# Redesigning a minibinder against a lactococcin 972 family bacteriocin

A protein surface built from β-strands and loops poses a mixed chemical problem. Its aromatic and aliphatic side chains favor burial, while its backbone groups and charges need polar partners to replace any water they lose. A binder has to meet both demands in one pose. The target here is a lactococcin 972 family bacteriocin from Corynebacterium, possibly one domain of it, and the binder is a 94-residue miniprotein.

Target sequence: MRGLPCTKNESVGGGDWSYGWRLINGPTKECFSNYMHRSKSHTATASMGGDSRSATARSGNWANASVRAGYGSGTCFTYWSTQ

Starting binder: SSKSLKSSSPEPKPKIGELQAVVVKQDDQYHALVMYAKEKDGKVEYKFAKYEIFDSKEDAEKYVRKKAKEVLKKGDPDVKKVNPEIYYQDPDDQ

Structure prediction before any mutation:
């Protein structure tokens, strides 16, 4: 499956990780982290400009986290983890 | 459990009163931005004077060069000079 522009896709930790940043109107920067693991509970985290959001999901479900702020608000940091 | 950290490339940081022309590649298009920095409440705030999307990098670069000069000429007291370099960013570039 083809990934969207500005999105990186990796098989890591036994799961699938889709992450990156993009511009949206006005110009808003969106920092996002999406992670899915088929056999473990897992968390995706996106952090930018002092704000952080995490999403936790059970095995087989996507955990989707994002932070939006104006362009210039800082570096997009993304994480995944399993439990 | 396991954990991994990834970070995006840095954004431009124009100085107070400086216009920065920026081109960001996204979705096979080029987002052209003219931004500047001003001080508000002791903090840096970034403002966007112009924003447009183009199908080619060349057109985006031509646009931001022209518009940065036009914004400067309008005489906004918050805008004092133009950075001569266009800051280019490709979120997919590693």
């Amino acid at each position: 499956m083809r990934g969207l522009p500005c999105t990186k896709n990796e098989s890591v930790g036994g799961g699938d990780w889709s992450y990156g940043w993009r511009l949206i109107n006005g110009p808003t920067k969106e920092c996002f982290s999406n992670y899915m693991h088929r056999s473990k509970s897992h968390t995706a985290t996106a952090s930018m400009g002092g704000d952080s959001r995490s999403a936790t999901a059970r095995s087989g479900n996507w955990a989707n986290a994002s932070v939006r702020a104006g362009y210039g608000s800082g570096t997009c940091f993304t994480y995944w983890s399993t439990q | 459990s396991s954990k991994s950290l990834k970070s995006s490339s840095p954004e431009p940081k124009p100085k107070i009163g400086e216009l920065q022309a920026v081109v960001v590649k996204q979705d096979d298009q080029y987002h052209a931005l003219v931004m500047y920095a001003k001080e508000k409440d002791g903090k840096v705030e970034y403002k966007f004077a112009k924003y447009e999307i183009f199908d080619s990098k060349e057109d985006a670069e031509k646009y931001v060069r022209k518009k940065a000069k036009e914004v400067l000429k309008k005489g906004d007291p918050d805008v004092k000079k133009v950075n001569p370099e266009i800051y280019y960013q490709d979120p997919d570039d590693q």

All structures and effects on binding come from a computer model's assessment of the interface, not from measurement.

At the start, the binder's first strand pairs with the target's C-terminal strand, from around C76 to T82. The binder's other strands and loops face target residues including C6, W21, L23, P27, K29 and Y71. Each round makes one or more replacements in the template, the best design so far, and these are carried forward only if the variant outperforms it.

## Round 1: S1D and Q26F

With S1D and Q26F, the variant underperforms the template by a wide margin in silico. Binder S1, at the N-terminus, only grazes target T82 and Q83. Binder Q26, on the second strand, lies against target C6, R22 and L23 and hydrogen-bonds to the L23 backbone. Phenylalanine is bulkier and cannot make that bond, a plausible cost. However, the model finds no reliable pose, and the two replacements cannot be separated.

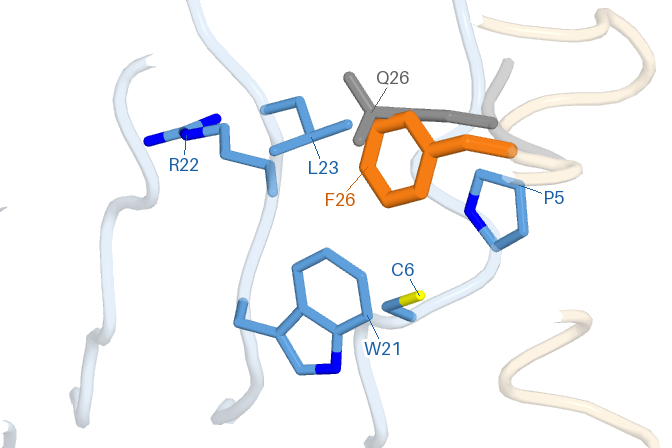
Q26F near target P5, C6, W21, R22 and L23, with the old side chain in gray, the new one in orange and target residues in blue. Throughout, dashed lines are the polar contacts of just the one model drawn; the text goes by what most predictions agree on, which may be fewer bonds.

## Round 2: E11Q

E11Q is predicted to diminish binding. Binder E11, in the loop after the first strand, forms a salt bridge with target K29 and hydrogen-bonds to the backbone of target G72, S73 and G74. Glutamine keeps the bonds to G72 and G74, but loses S73 and the packing against Y71, and meets K29 through a neutral hydrogen bond. As the side chains are nearly the same size, the missing charge is the likely cause: a carboxylate suits a lysine beside a run of backbone NH groups.

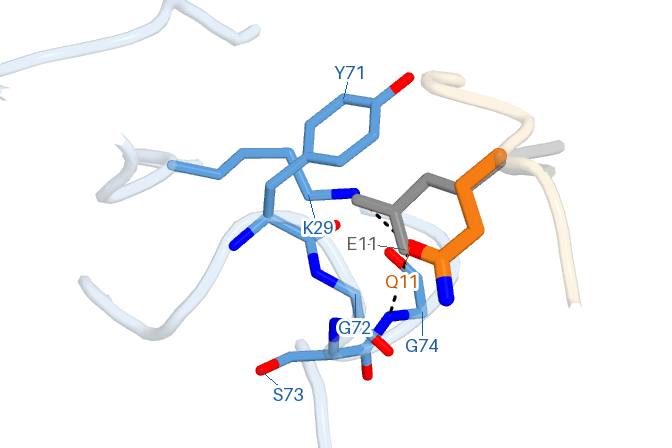
E11Q beside target K29 and the loop from Y71 to G74.

## Round 3: Q26L and Q89Y

Combining Q26L with Q89Y is predicted to diminish binding sharply. Leucine removes the amide that binder Q26 offers the target L23 backbone. Tyrosine puts a large ring on the binder's sixth strand, where Q89 rests on target W21 and hydrogen-bonds to target Y71. Either could disturb the fit, and the variant's placement is too uncertain to show new contacts.

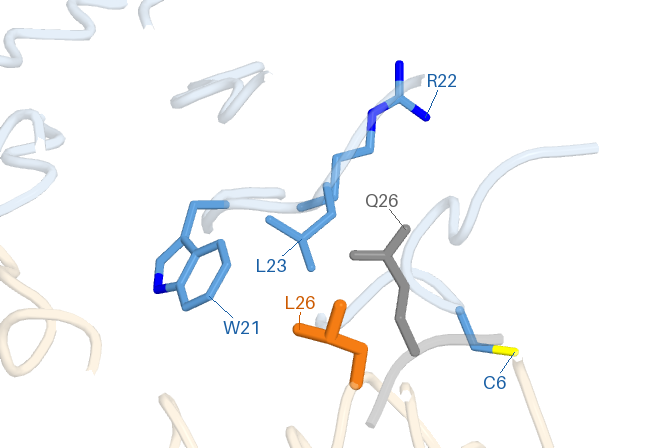
Q26L with target C6, W21, R22 and L23.

## Round 4: L5G and F48P

The variant carrying L5G and F48P outperforms the template in silico. Binder L5, on the first strand, packs against target F77 and Y79, whereas G5 makes a backbone hydrogen bond with target W80. Binder K3 now pairs with target T82, taking over the role of S2, which suggests that the strand has slid by one residue. On the fourth strand, binder F48 touches target P27 and Y71, while P48 keeps only P27.

Binder L33 loses target P27 and now lies against Y71. Smaller residues may let the binder settle differently, though neither replacement can be credited alone. Both enter the template.

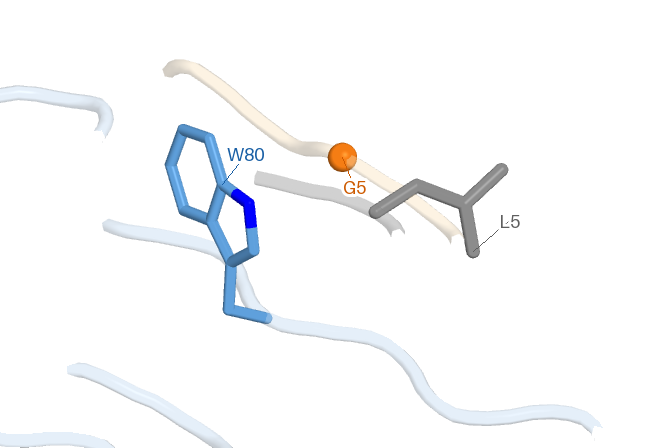
L5G beside target W80, with the old binder superimposed on the new pose.

## Round 5: P91A

P91A underperforms in silico. Binder P91, in the C-terminal loop, rests on target W21. Alanine keeps that contact and adds target C6, while binder Q94 gains contacts with target G20 and W21. These additions do not explain the decline. Proline's ring may hold the loop in a useful shape or fit the tryptophan better.

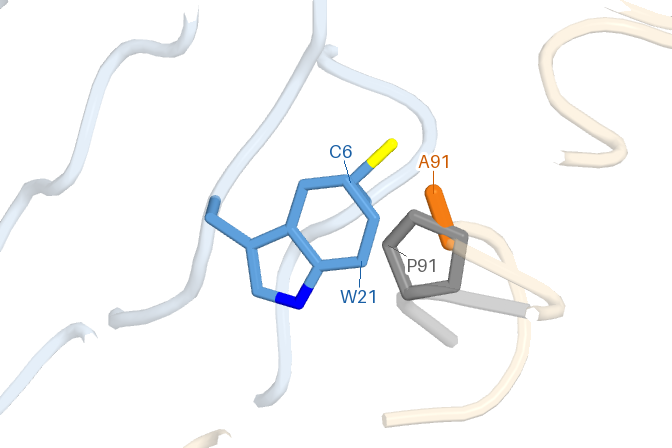
P91A next to target C6 and W21.

## Round 6: K50A

The model predicts that K50A diminishes binding. Neither lysine nor alanine at this binder loop position makes lasting contact with the target. Elsewhere, binder S7 loses a backbone hydrogen bond to target T78. Any effect is presumably indirect, and the contacts leave its cause unclear.

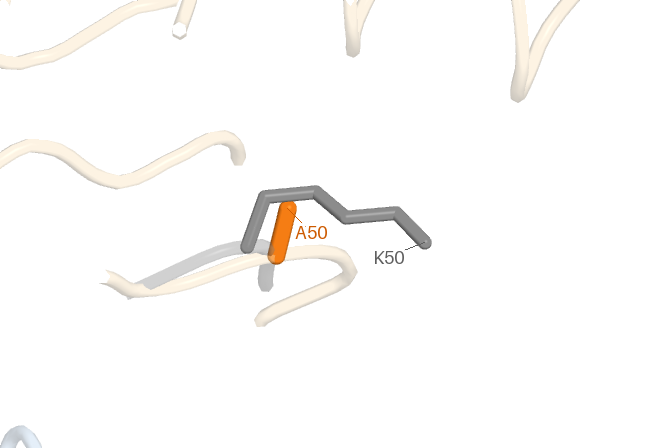
K50A, with no target residue near enough to be drawn.

## Round 7: Q26K and Q89R

Together, Q26K and Q89R fall far short of the template in silico. The binder trades neutral amides, which bond to the target L23 backbone and to target Y71, for long, positively charged side chains. Such charges may be costly to bury near target W21 and L23, with target R22 also close. This remains conjecture, since no dependable pose emerges and the replacements come as a pair.

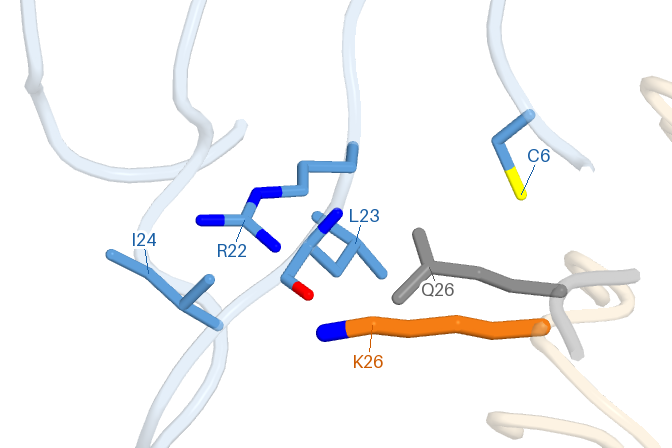
Q26K near target C6, R22, L23 and I24, with the variant superimposed on the template's pose.

## Round 8: K6A and Q89Y

Pairing K6A with Q89Y is predicted to diminish binding. In this template, binder K6 on the first strand packs against target F77 and Y79, and alanine retains only Y79. Binder Y89 keeps the contact with target W21 and a hydrogen bond to Y71, and reaches target G3 and L4, but no longer packs on Y71. Binder P91 also loses target W21, and binder E11 loses target S73. The larger ring may displace its neighbors, although this round cannot apportion the loss.

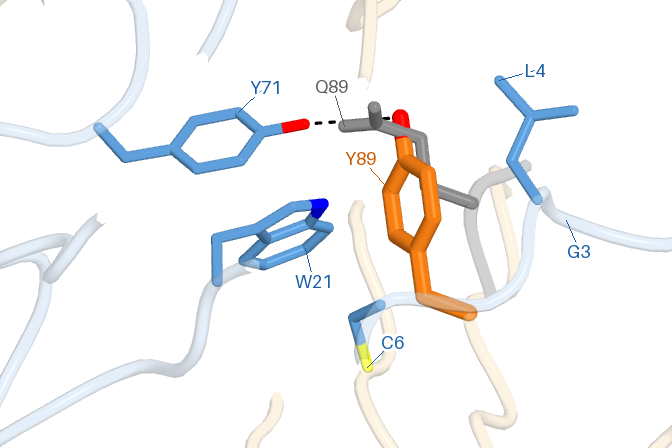
Q89Y, made together with K6A, among target G3, L4, C6, W21 and Y71.

## Round 9: Q89Y

On its own, Q89Y underperforms heavily in silico. The tyrosine lies against target C6 and W21, giving up both the packing and the hydrogen bond that binder Q89 makes with target Y71. Binder P91 again loses target W21, consistent with crowding by the ring. The milder decline in round 8 coincides with a retained bond to Y71, though it is unclear how K6A would permit that.

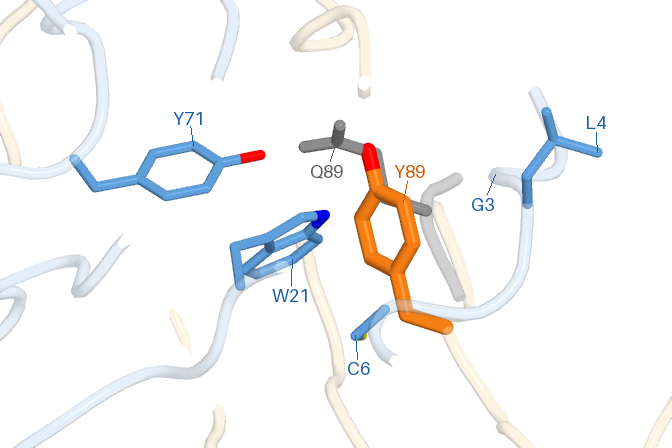
Q89Y alone, among target G3, L4, C6, W21 and Y71.

## Round 10: E11V and L33N

E11V with L33N is predicted to diminish binding severely. Valine has neither the charge nor the reach of binder E11 for engaging target K29 and the G72 to G74 backbone. On the binder's third strand, asparagine puts a polar group where L33 meets target Y71. Both changes look chemically unfavorable, but the model cannot place this variant with confidence, and their shares are unknown.

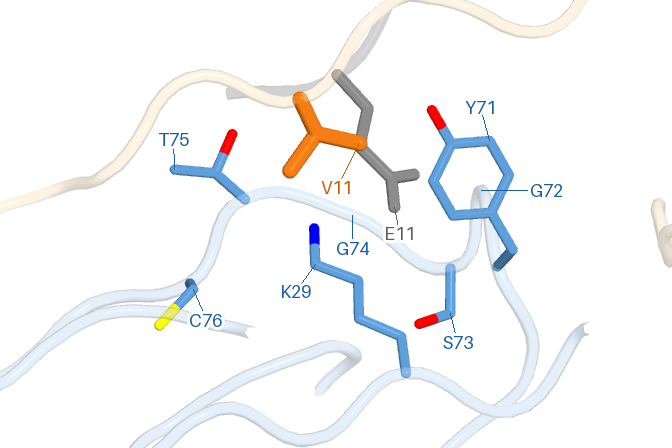
E11V with target K29 and the stretch from Y71 to C76.

## Round 11: S2R and P91F

A variant with S2R and P91F greatly underperforms in silico. Binder position 2 only brushes the target's C-terminus, whether serine or arginine. Binder F91 extends the contact with target W21 to P5 and C6, but hydrogen bonds disappear between binder S7 and target T78, binder E11 and target S73, and binder Q94 and target K8. As in round 5, removing the proline accompanies a decline despite added packing, although S2R may contribute here.

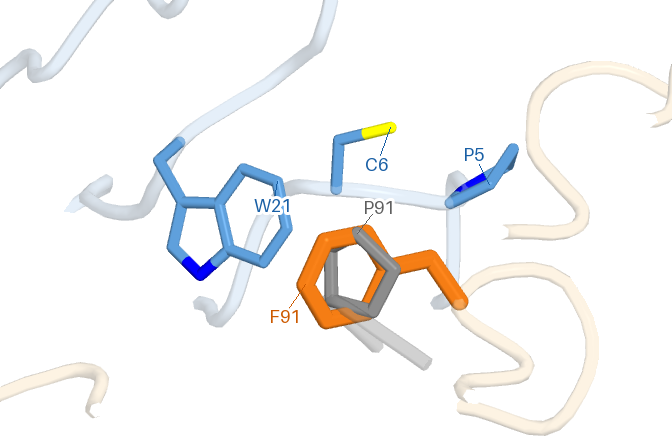
P91F near target P5, C6 and W21.

## Round 12: V22Y

A large drop in binding is predicted for V22Y. Valine and tyrosine at this position on the binder's second strand both touch target Y71. With tyrosine, binder V24 also reaches target Y71 and binder L33 regains target P27, but binder K3 loses its packing on target W80 and its pairing with T82. The ring may be too large for this spot, forcing adjustments that reach the first strand.

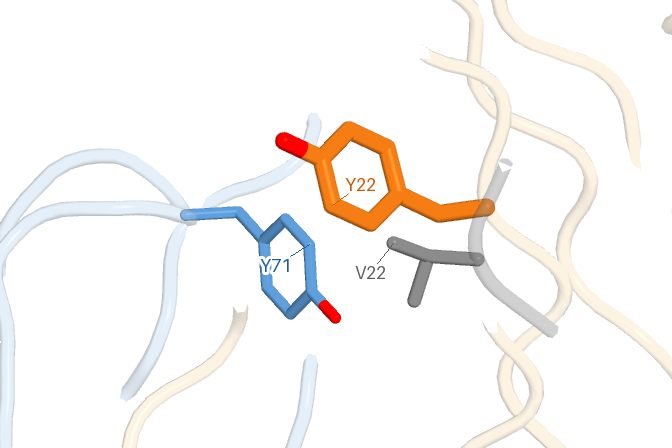
V22Y against target Y71.

## Round 13: S8G

S8G is predicted to boost binding. Binder S8, just past the first strand, packs against target F77, whereas G8 makes a backbone hydrogen bond with target C76. Binder S2 takes back the W80 and T82 contacts from K3, so the strand appears to return to its original alignment. Serine also bonds to C76 in the starting design, so glycine is not required for that bond, but its flexibility may make the pairing easier. S8G joins the template.

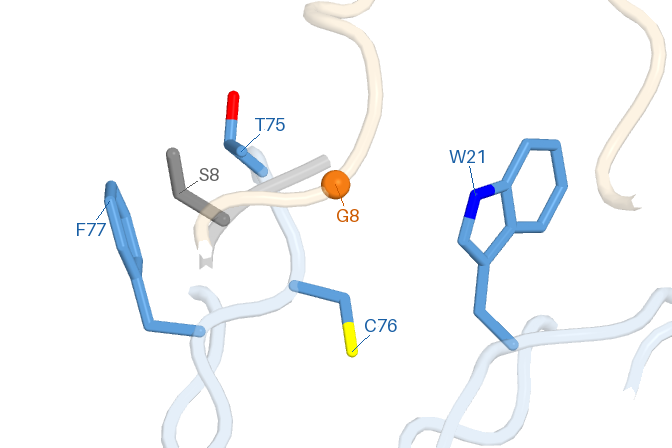
S8G near target W21, T75, C76 and F77.

## Round 14: V24E and Y46E

With V24E and Y46E, the design underperforms drastically in silico. Binder V24, on the second strand, sits against target W21 and L23, and binder Y46, on the fourth, covers target G72. Glutamates would bring charge to both packing sites, which is probably especially costly beside tryptophan and leucine. No trustworthy pose is found, and neither replacement is isolated.

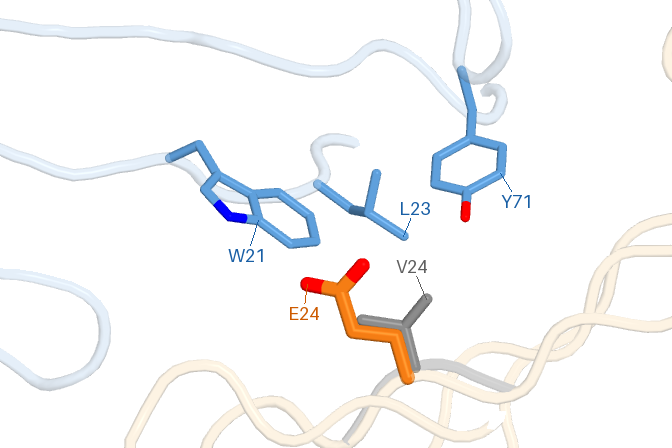
V24E near target W21, L23 and Y71, with the variant superimposed on the template's pose.

## Round 15: D27H and Y87W

D27H and Y87W together are predicted to diminish binding greatly. Binder D27, in a loop, skims target P5 and C6, while histidine packs against P5. Position 87, on the binder's sixth strand, stays out of sustained contact with either side chain. Binder S2 loses a hydrogen bond to target T82, but these small differences do not account for so large a decline.

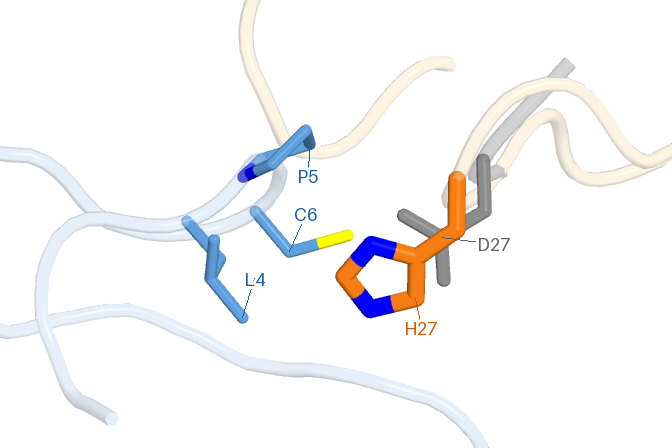
D27H beside target L4, P5 and C6.

## Round 16: Q89M

Q89M markedly underperforms the template in silico. Methionine keeps the contact with target W21 but loses both the packing and the hydrogen bond with target Y71. The pose shifts, and binder K3 again displaces S2 at target W80 and T82. Since methionine is close to glutamine in size, the amide itself appears to matter. Together with the tyrosine variants, this suggests that the position needs a slender side chain with a polar tip.

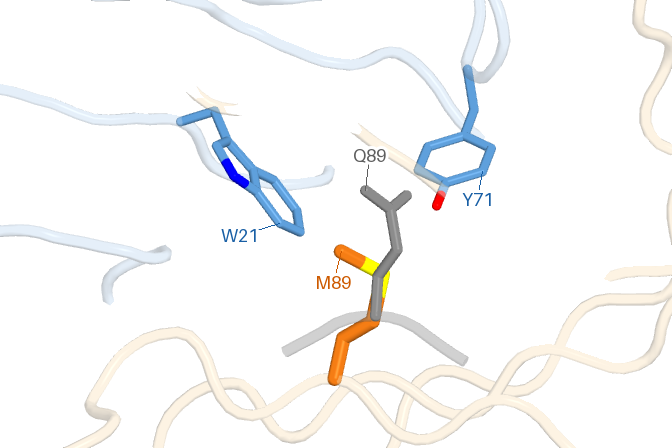
Q89M with target W21 and Y71.

## Round 17: L33A

L33A is predicted to diminish binding substantially. Binder L33 packs against target Y71, while alanine makes no persistent target contact. The pose moves here too, with binder K3 taking over target W80 and T82 from S2. Leucine probably fills space that helps seat the binder's sheet, which a methyl group cannot do.

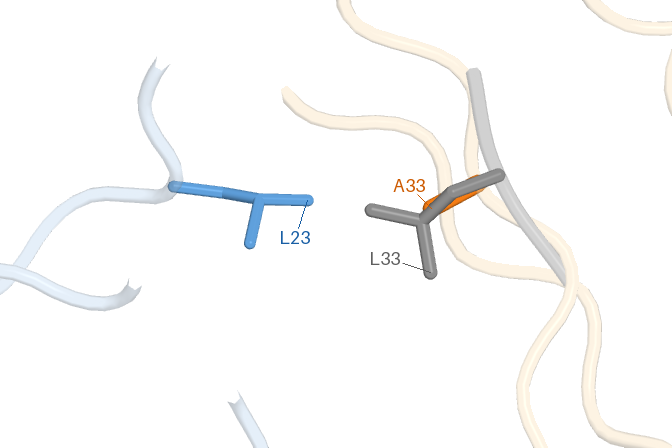
L33A near target L23, with the old binder superimposed on the new pose.

## The resulting design

The best design is the template from round 13, carrying L5G, F48P and S8G. It outperforms the starting binder by a wide margin in silico, and its interface is predicted with confidence.

Final binder: SSKSGKSGSPEPKPKIGELQAVVVKQDDQYHALVMYAKEKDGKVEYKPAKYEIFDSKEDAEKYVRKKAKEVLKKGDPDVKKVNPEIYYQDPDDQ

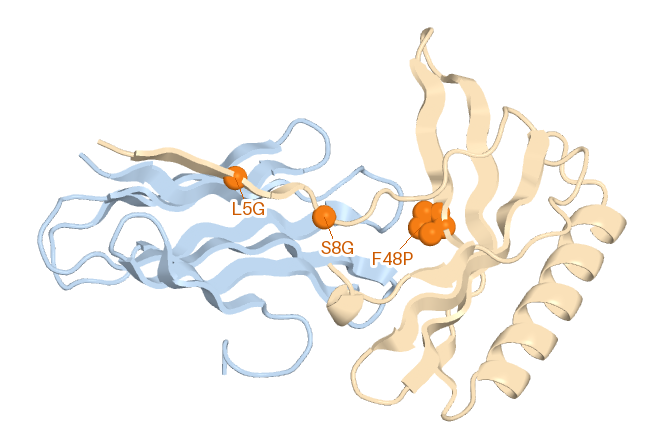
The final complex, with the target in pale blue, the binder in pale orange and side chains that differ from the start as orange spheres.

## What this target wants from a binder

The predictions favor backbone pairing along the target's C-terminal strand, with binder S2, S4, K6 and G8 meeting target T82, W80, T78 and C76, respectively. Glycine is favored at binder position 8. Glycine at 5 and proline at 48 are supported only as a pair.

Two polar side chains stand out in the models. Glutamate at binder position 11 matches target K29 and the G72 to G74 backbone, while glutamine at 89 links target W21 and Y71. Binder Q26, bonded to the target L23 backbone, also looks worth keeping, although it is never replaced alone.

For packing, the predictions favor compact valine at binder position 22 and leucine at 33, both against target Y71, and proline at 91 against target W21. Binder V24 and Y46 appear best left uncharged, on the evidence of one paired change. The models disfavor neutralizing position 11, putting an aromatic ring at 22 or 89, removing the amide at 89 and trimming 33 to alanine. Extra contacts alone are a poor guide, and even a residue away from the interface, such as binder K50, can affect predicted binding.